# Fitting a minibinder to a bacterial ester cyclase

How does a small helical protein grip a surface where charged groups sit among small nonpolar ones? Burying a nonpolar group releases water favorably, but burying a charged or polar group carries a cost unless a partner replaces that water. This site on an ester cyclase from Pseudomonadota poses that problem across helices, loops and a short stretch of strand.

Target sequence: MSPNLADLYSDYIACLNAQDWENLGHFVHPDVVHNAKPLGLHGYRSMLEADYRAIPDLRFAIEFLVIDPPKLAARLAFNCTPVGEFLGLAVNGTRISFAENVFYAFEDGRIREVWSVIDKVAIEAQLRSA

Starting binder, 74 residues: QSFRESFDYIVRRGLAAFGSSEAKIASLERKLAKVEARIETVKKSGGPHAPQQLKELEDMRSVILLLIEEAKAQ

Structure prediction before any mutation:
Amino acid sequence: MSPNLADLYSDYIACLNAQDWENLGHFVHPDVVHNAKPLGLHGYRSMLEADYRAIPDLRFAIEFLVIDPPKLAARLAFNCTPVGEFLGLAVNGTRISFAENVFYAFEDGRIREVWSVIDKVAIEAQLRSA
Amino acid sequence: QSFRESFDYIVRRGLAAFGSSEAKIASLERKLAKVEARIETVKKSGGPHAPQQLKELEDMRSVILLLIEEAKAQ
């Protein structure tokens, strides 16, 4: 019996924040699709590693969840300092706060598909106010 | 469940893939080295998240050290 989806997701977020990539496959399906790209586990890990290179102080915070198994939606909050360019914006060294709204479909207790949107408009507004 | 409890669970689950205490210890020592390097980086760079990051990194270090001792006792 798998743990409830909320607990599973909380452990997944802990795995990301620990950068424990060797154990990512416990949470992410080998055939995972991210925003219509069939990244697979290796590609998904590479994407996350690249995210941490671009944002060394990246930290995933769960703001809230909406759960209807096998689906889960999360609003994730970020307060971080990208190095160089982020989402095509020159934000190098600028502290930014933004949200990611993301839907997940789980299969066999692992993330099988991800639909993610980052609030780029909020980031642009912060850059105008800086 | 706290970050420390989640990390302990995640690492223990991952250790099941290793066939010997030596392999478990080697894997844990690699994790420890990475965690210790991250602690030093966060201490040097600082920032508004540094206290929370350091707390989580110290929890990770503590868990890893405990697991190394457990593996040596087997």

Every structure and every effect on binding here is computed rather than measured. Each variant is made from the working design, the best so far, and compared with it. Target residues are always labelled as such; all others belong to the binder.

## Variant 1

Problem: What follows from changing lysine 31 to glutamine in helix 2?

Solution: The edit is predicted to destabilize the complex severely. Lys31 forms salt bridges with target Asp20 and Glu22, whereas the Gln31 binder has no reliable placement. A neutral amide probably cannot replace a positive charge beside these acids.

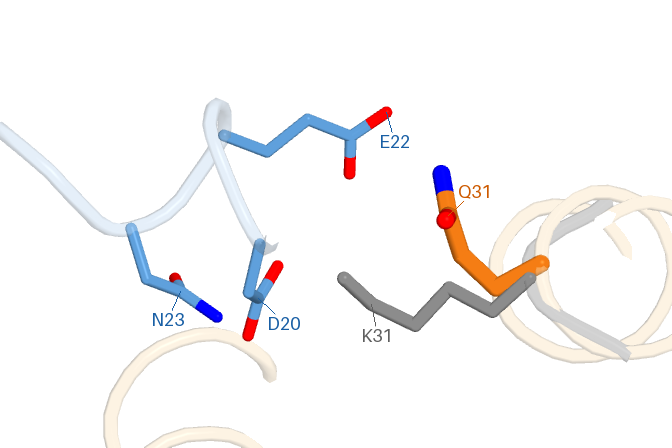
Lysine 31 (gray) to glutamine (orange), overlaid on the earlier pose, with target Asp20, Glu22 and Asn23 in blue. Only one of the repeated predictions is pictured each time, with dashes for its possible hydrogen bonds; the text goes by what most predictions agree on, which may be fewer bonds.

## Variant 2

Problem: How does helix 1 respond to changing arginine 13 to glutamine?

Solution: Binding is predicted to weaken greatly. Arg13 lies against target His26, and with glutamine the binding arrangement becomes uncertain. Arginine's reach and flat guanidinium group may suit the histidine ring.

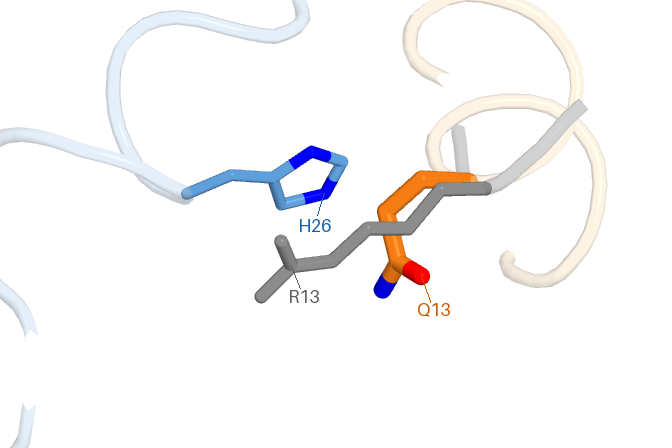
Arginine 13 to glutamine, overlaid on the earlier pose, with target His26.

## Variant 3

Problem: What about lysine 31 to arginine, which keeps the charge?

Solution: This is predicted to be highly damaging. No dependable pose emerges to show Arg31 taking over the bridges to target Asp20 and Glu22. Since glutamine also fares badly, the site seems to need lysine's compact tip as well as its charge.

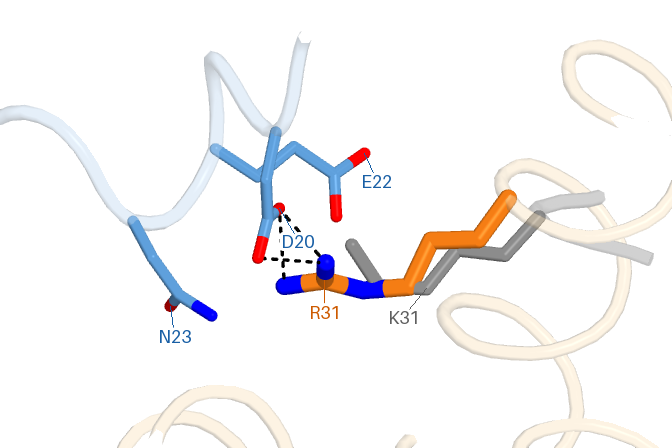
Lysine 31 to arginine, with target Asp20, Glu22 and Asn23.

## Variant 4

Problem: What is the effect of glycine 14 to alanine in helix 1?

Solution: The complex is predicted to be strongly destabilized. Gly14 only grazes target Asn23 and His26, and the alanine variant cannot be placed with confidence. Alanine usually favors helices, but here even a methyl group may hinder close approach.

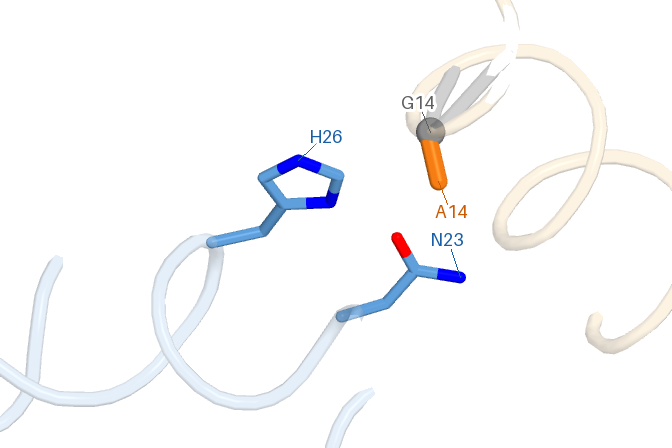
Glycine 14 to alanine, overlaid on the earlier pose, with target Asn23 and His26.

## Variant 5

Problem: What comes of pairing glycine 47 to tyrosine, in a loop, with glutamate 56 to aspartate, in helix 3?

Solution: Together they are predicted to strengthen binding, and both enter the working design. Gly47 has no steady partner, while Tyr47 rests on target Thr81. Asp56 keeps the salt bridge to target Arg59 without glutamate's packing, and Arg13 gains a hydrogen bond to target His26. The added ring surface or the shorter acid could help; their contributions cannot be separated.

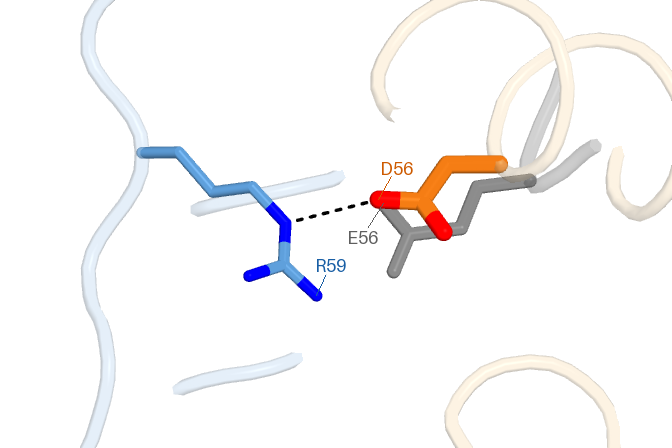
Glutamate 56 to aspartate, with target Arg59.

## Variant 6

Problem: How does tyrosine 9 to arginine, in helix 1, fare?

Solution: It is predicted to be advantageous and is carried forward. Tyr9 leans on target Asp11, whereas Arg9 forms a salt bridge with it, plausibly a better match for a carboxylate. Ile10 also gains contact with that aspartate, though Arg13 loses its hydrogen bond to target His26.

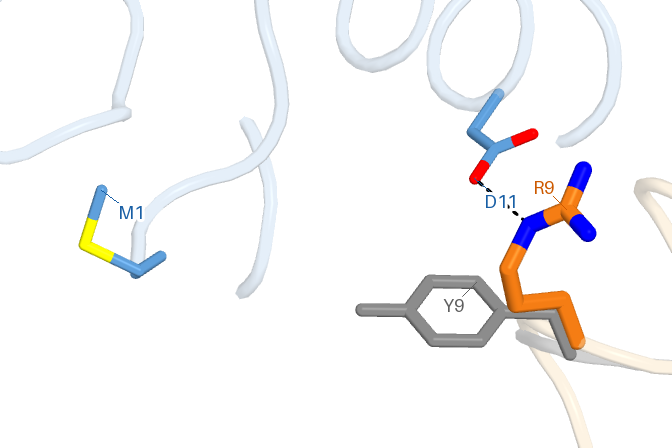
Tyrosine 9 to arginine, with target Met1 and Asp11.

## Variant 7

Problem: In helix 3, what does histidine 49 to asparagine do?

Solution: The edit is predicted to stabilize the complex and joins the working design. His49 hydrogen-bonds to target Arg95. Asn49 keeps that bond, nestles against target Asp57 and bonds to the backbone of target Asp57 and Asn79, while Tyr47 picks up target Thr81 again. A smaller polar group may fit this spot better than a ring.

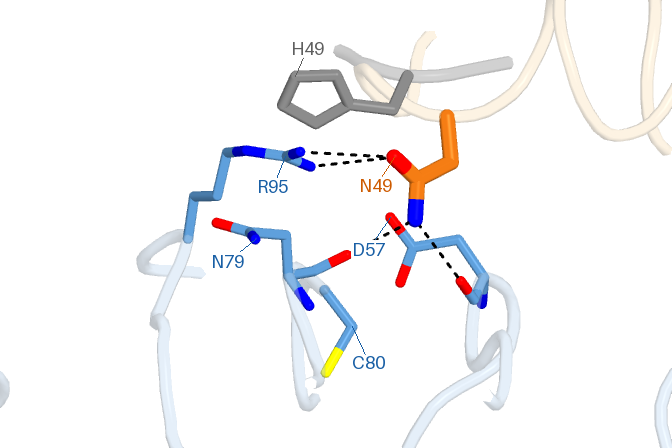
Histidine 49 to asparagine, with target Asp57, Asn79, Cys80 and Arg95.

## Variant 8

Problem: What happens on changing asparagine 49 to phenylalanine?

Solution: Binding is predicted to weaken, so Asn49 stays. Phe49 merely brushes target Asp57 and Arg95, the asparagine's hydrogen bonds vanish, and Tyr47 loses contact with target Pro56. A bulky nonpolar ring seems ill suited to these polar surroundings.

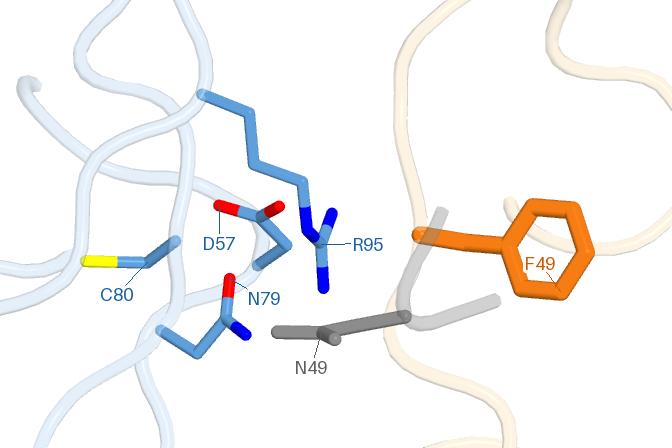
Asparagine 49 to phenylalanine, with target Asp57, Asn79, Cys80 and Arg95.

## Variant 9

Problem: And asparagine 49 to aspartate?

Solution: This is predicted to be tolerated, but is not adopted. Asp49 gives up the hydrogen bonds and puts a negative charge near target Asp57. Gln52 also loses contact with target Arg59, and Gln53 its bond to the backbone of target Pro56. The contacts do not explain the tolerance; small size and polarity may matter more than particular bonds.

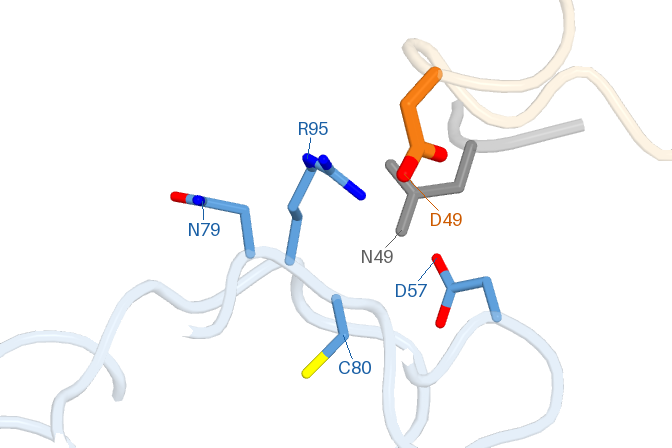
Asparagine 49 to aspartate, with target Asp57, Asn79, Cys80 and Arg95.

## Variant 10

Problem: How does the loop take tyrosine 47 to phenylalanine?

Solution: Predicted binding is about the same, and Tyr47 remains. Tyrosine covers target Pro56, Asp57, Thr81 and Val83, while phenylalanine keeps only the proline and aspartate. The hydroxyl and the extra contacts appear to add little.

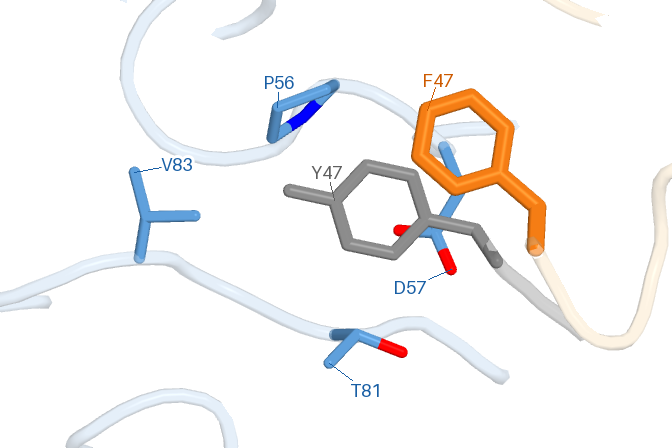
Tyrosine 47 to phenylalanine, with target Pro56, Asp57, Thr81 and Val83.

## Variant 11

Problem: What results from isoleucine 10 to valine in helix 1?

Solution: The edit is predicted to be neutral and is left out. Ile10 sits against target Asp11, Ala14, Cys15, Asn23 and Phe27. Valine reaches all but the alanine, and Tyr47 slips off target Thr81. The smaller branched side chain apparently covers enough of this patch.

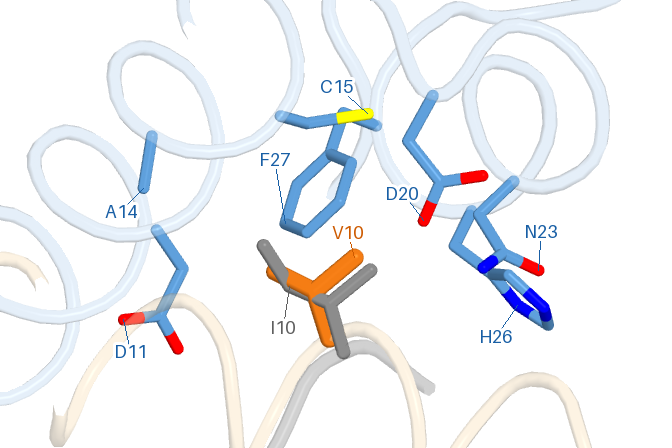
Isoleucine 10 to valine, with target Asp11, Ala14, Cys15, Asp20, Asn23, His26 and Phe27.

## Variant 12

Problem: How does glycine 14 to asparagine compare with the working design?

Solution: It is predicted to weaken binding. Where glycine skims the surface, Asn14 packs against target Asn23 and hydrogen-bonds to it, but Ile10 loses target Asp11. A side chain here may disturb how the helix sits. The new bond might partly compensate, which would explain why alanine fares worse.

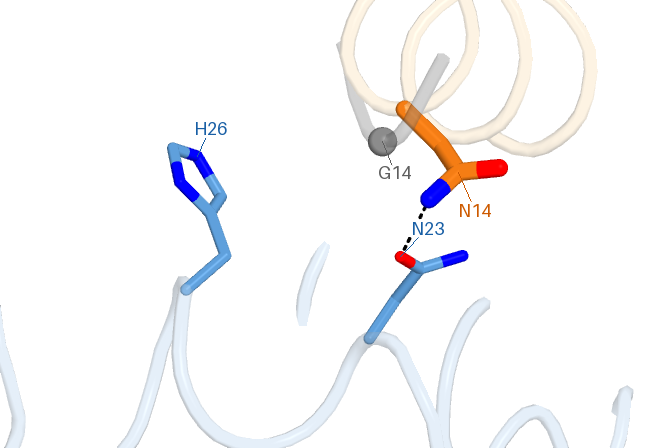
Glycine 14 to asparagine, with target Asn23 and His26.

## Variant 13

Problem: Near the start of helix 1, what does phenylalanine 3 to proline do?

Solution: Severe destabilization of the complex is predicted. Phe3 spreads over target Ala14, Asn17 and Ala18, while Pro3 makes no lasting contact. The small alanines probably welcome a broad ring as cover, and proline may also alter the helix's first turn.

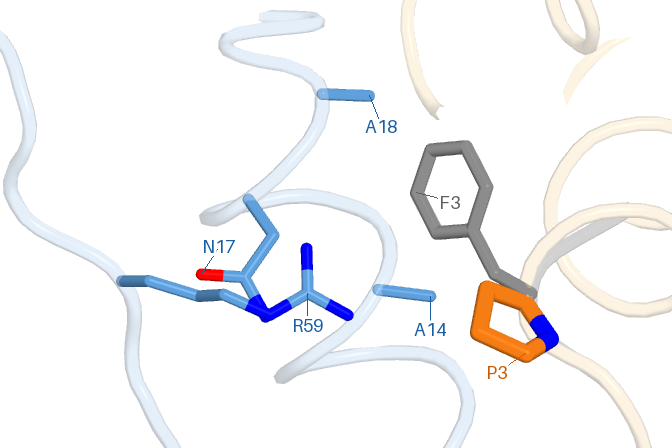
Phenylalanine 3 to proline, with target Ala14, Asn17, Ala18 and Arg59.

## Variant 14

Problem: What follows from glutamine 52 to alanine in helix 3?

Solution: The edit is predicted to be tolerated, without displacing the working design. Either residue touches target Arg59, suggesting that the amide is dispensable. Elsewhere, Gln1 meets target Asp7 and Asn49 loses its bond to target Arg95.

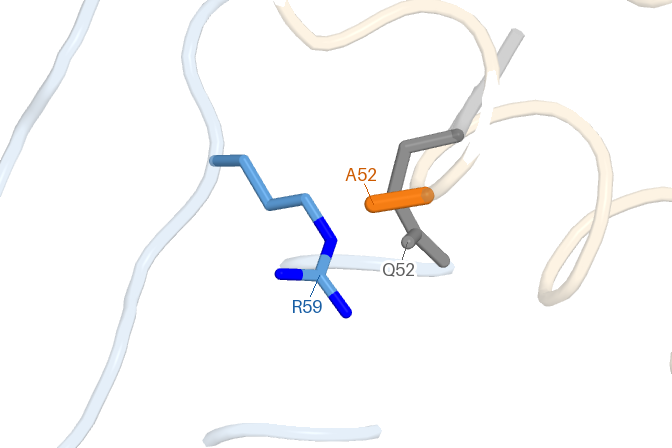
Glutamine 52 to alanine, with target Arg59.

## Variant 15

Problem: Farther along helix 3, what about methionine 60 to alanine?

Solution: This is predicted to weaken binding sharply. Met60 reaches target Ala18, but Ala60 has no steady hold on the target. Removing the long nonpolar chain likely leaves a gap beside a residue that Phe3 and Phe7 also cover.

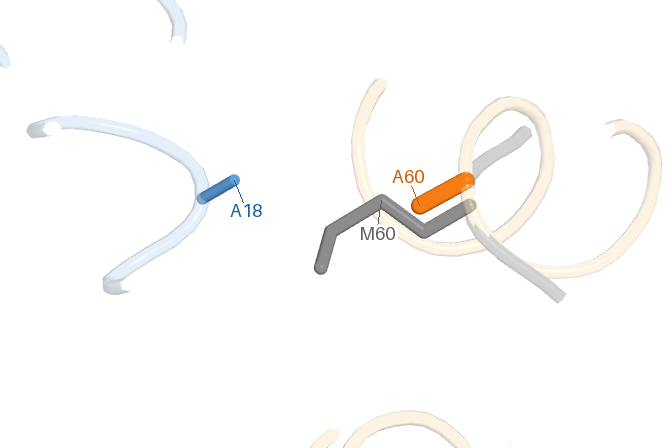
Methionine 60 to alanine, with target Ala18.

## Variant 16

Problem: What is the effect of lysine 34 to glutamate in helix 2?

Solution: Little change in binding is predicted, and Lys34 is retained. Its salt bridge to target Glu22 disappears and Glu34 finds no steady target partner, but Arg30 now pairs with that acid. This neighbor may make up for the charge reversal.

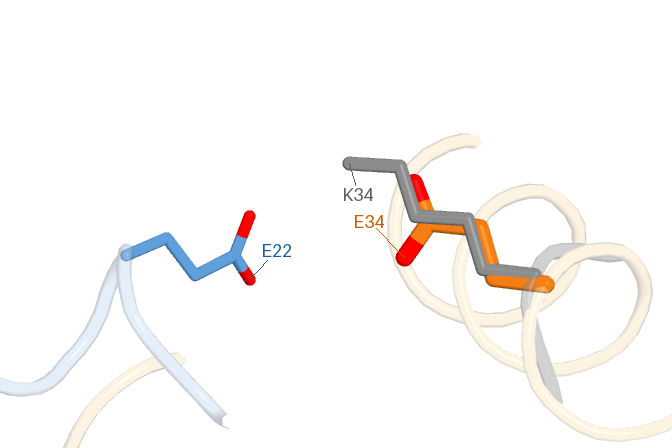
Lysine 34 to glutamate, with target Glu22.

## Variant 17

Problem: How does valine 11 to tyrosine, in helix 1, turn out?

Solution: It is predicted to be very damaging. Both residues make only glancing contact with target Asp20 and Asn23, so local contacts offer no explanation. Gln1 gains target Asp7, but Phe3 loses packing with target Asn17, Tyr47 with target Thr81, and Asn49 with target Asp57. The large ring may shift the binder as a whole.

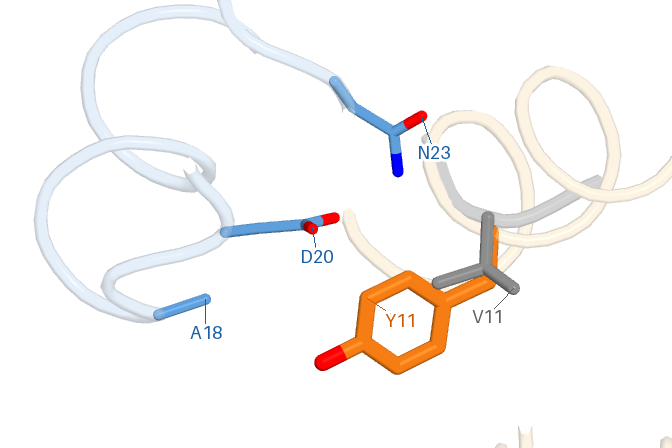
Valine 11 to tyrosine, with target Ala18, Asp20 and Asn23.

## Variant 18

Problem: What does serine 27 to asparagine do in helix 2?

Solution: The complex is predicted to be about as stable, so the edit is not kept. Ser27 has no regular target contact, while Asn27 hydrogen-bonds to target Glu22. Meanwhile Asn49 loses its bonds to target Asn79 and Arg95, and Gln53 moves its backbone bond from target Pro56 to target Asp57. Gains and losses may cancel.

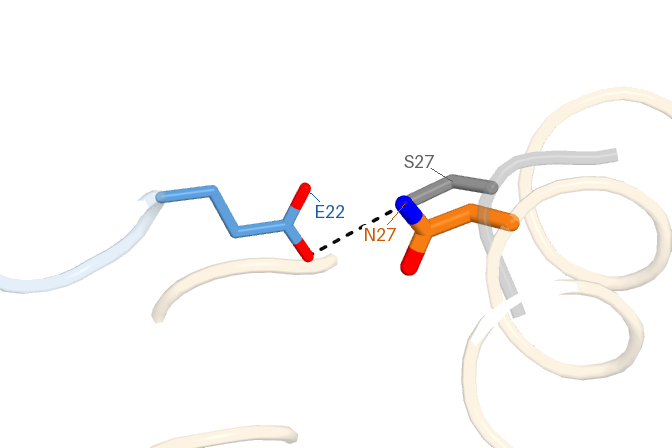
Serine 27 to asparagine, with target Glu22.

## What this target wants

The best design is variant 7, predicted to bind far better than the start. It carries tyrosine 9 to arginine, glycine 47 to tyrosine, histidine 49 to asparagine and glutamate 56 to aspartate.

Final sequence: QSFRESFDRIVRRGLAAFGSSEAKIASLERKLAKVEARIETVKKSGYPNAPQQLKDLEDMRSVILLLIEEAKAQ

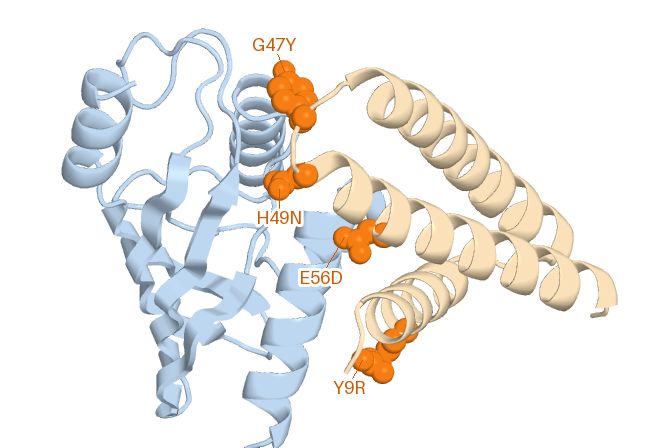
The final complex, with the target pale blue, the binder pale orange and side chains that differ from the start as orange spheres.

The predictions favor nonpolar cover over the helical patch around target Ala14 and Ala18. That means large side chains at Phe3 and Met60, alongside Phe7, and isoleucine or valine at binder position 10. Around this patch they favor specific positive residues: Lys31 at target Asp20 and Glu22, Arg9 at target Asp11, and Arg13 against target His26.

At the target's loops, they favor a small polar residue at binder position 49 and, taken together, an aromatic ring at 47 with Asp56 facing target Arg59. Binder positions 27, 34 and 52 accept the replacements tried.

The predictions argue against adding bulk at Gly14 or Val11, placing a ring at binder position 49, trimming Phe3 or Met60, neutralizing Arg13, or replacing Lys31, even with another positive residue.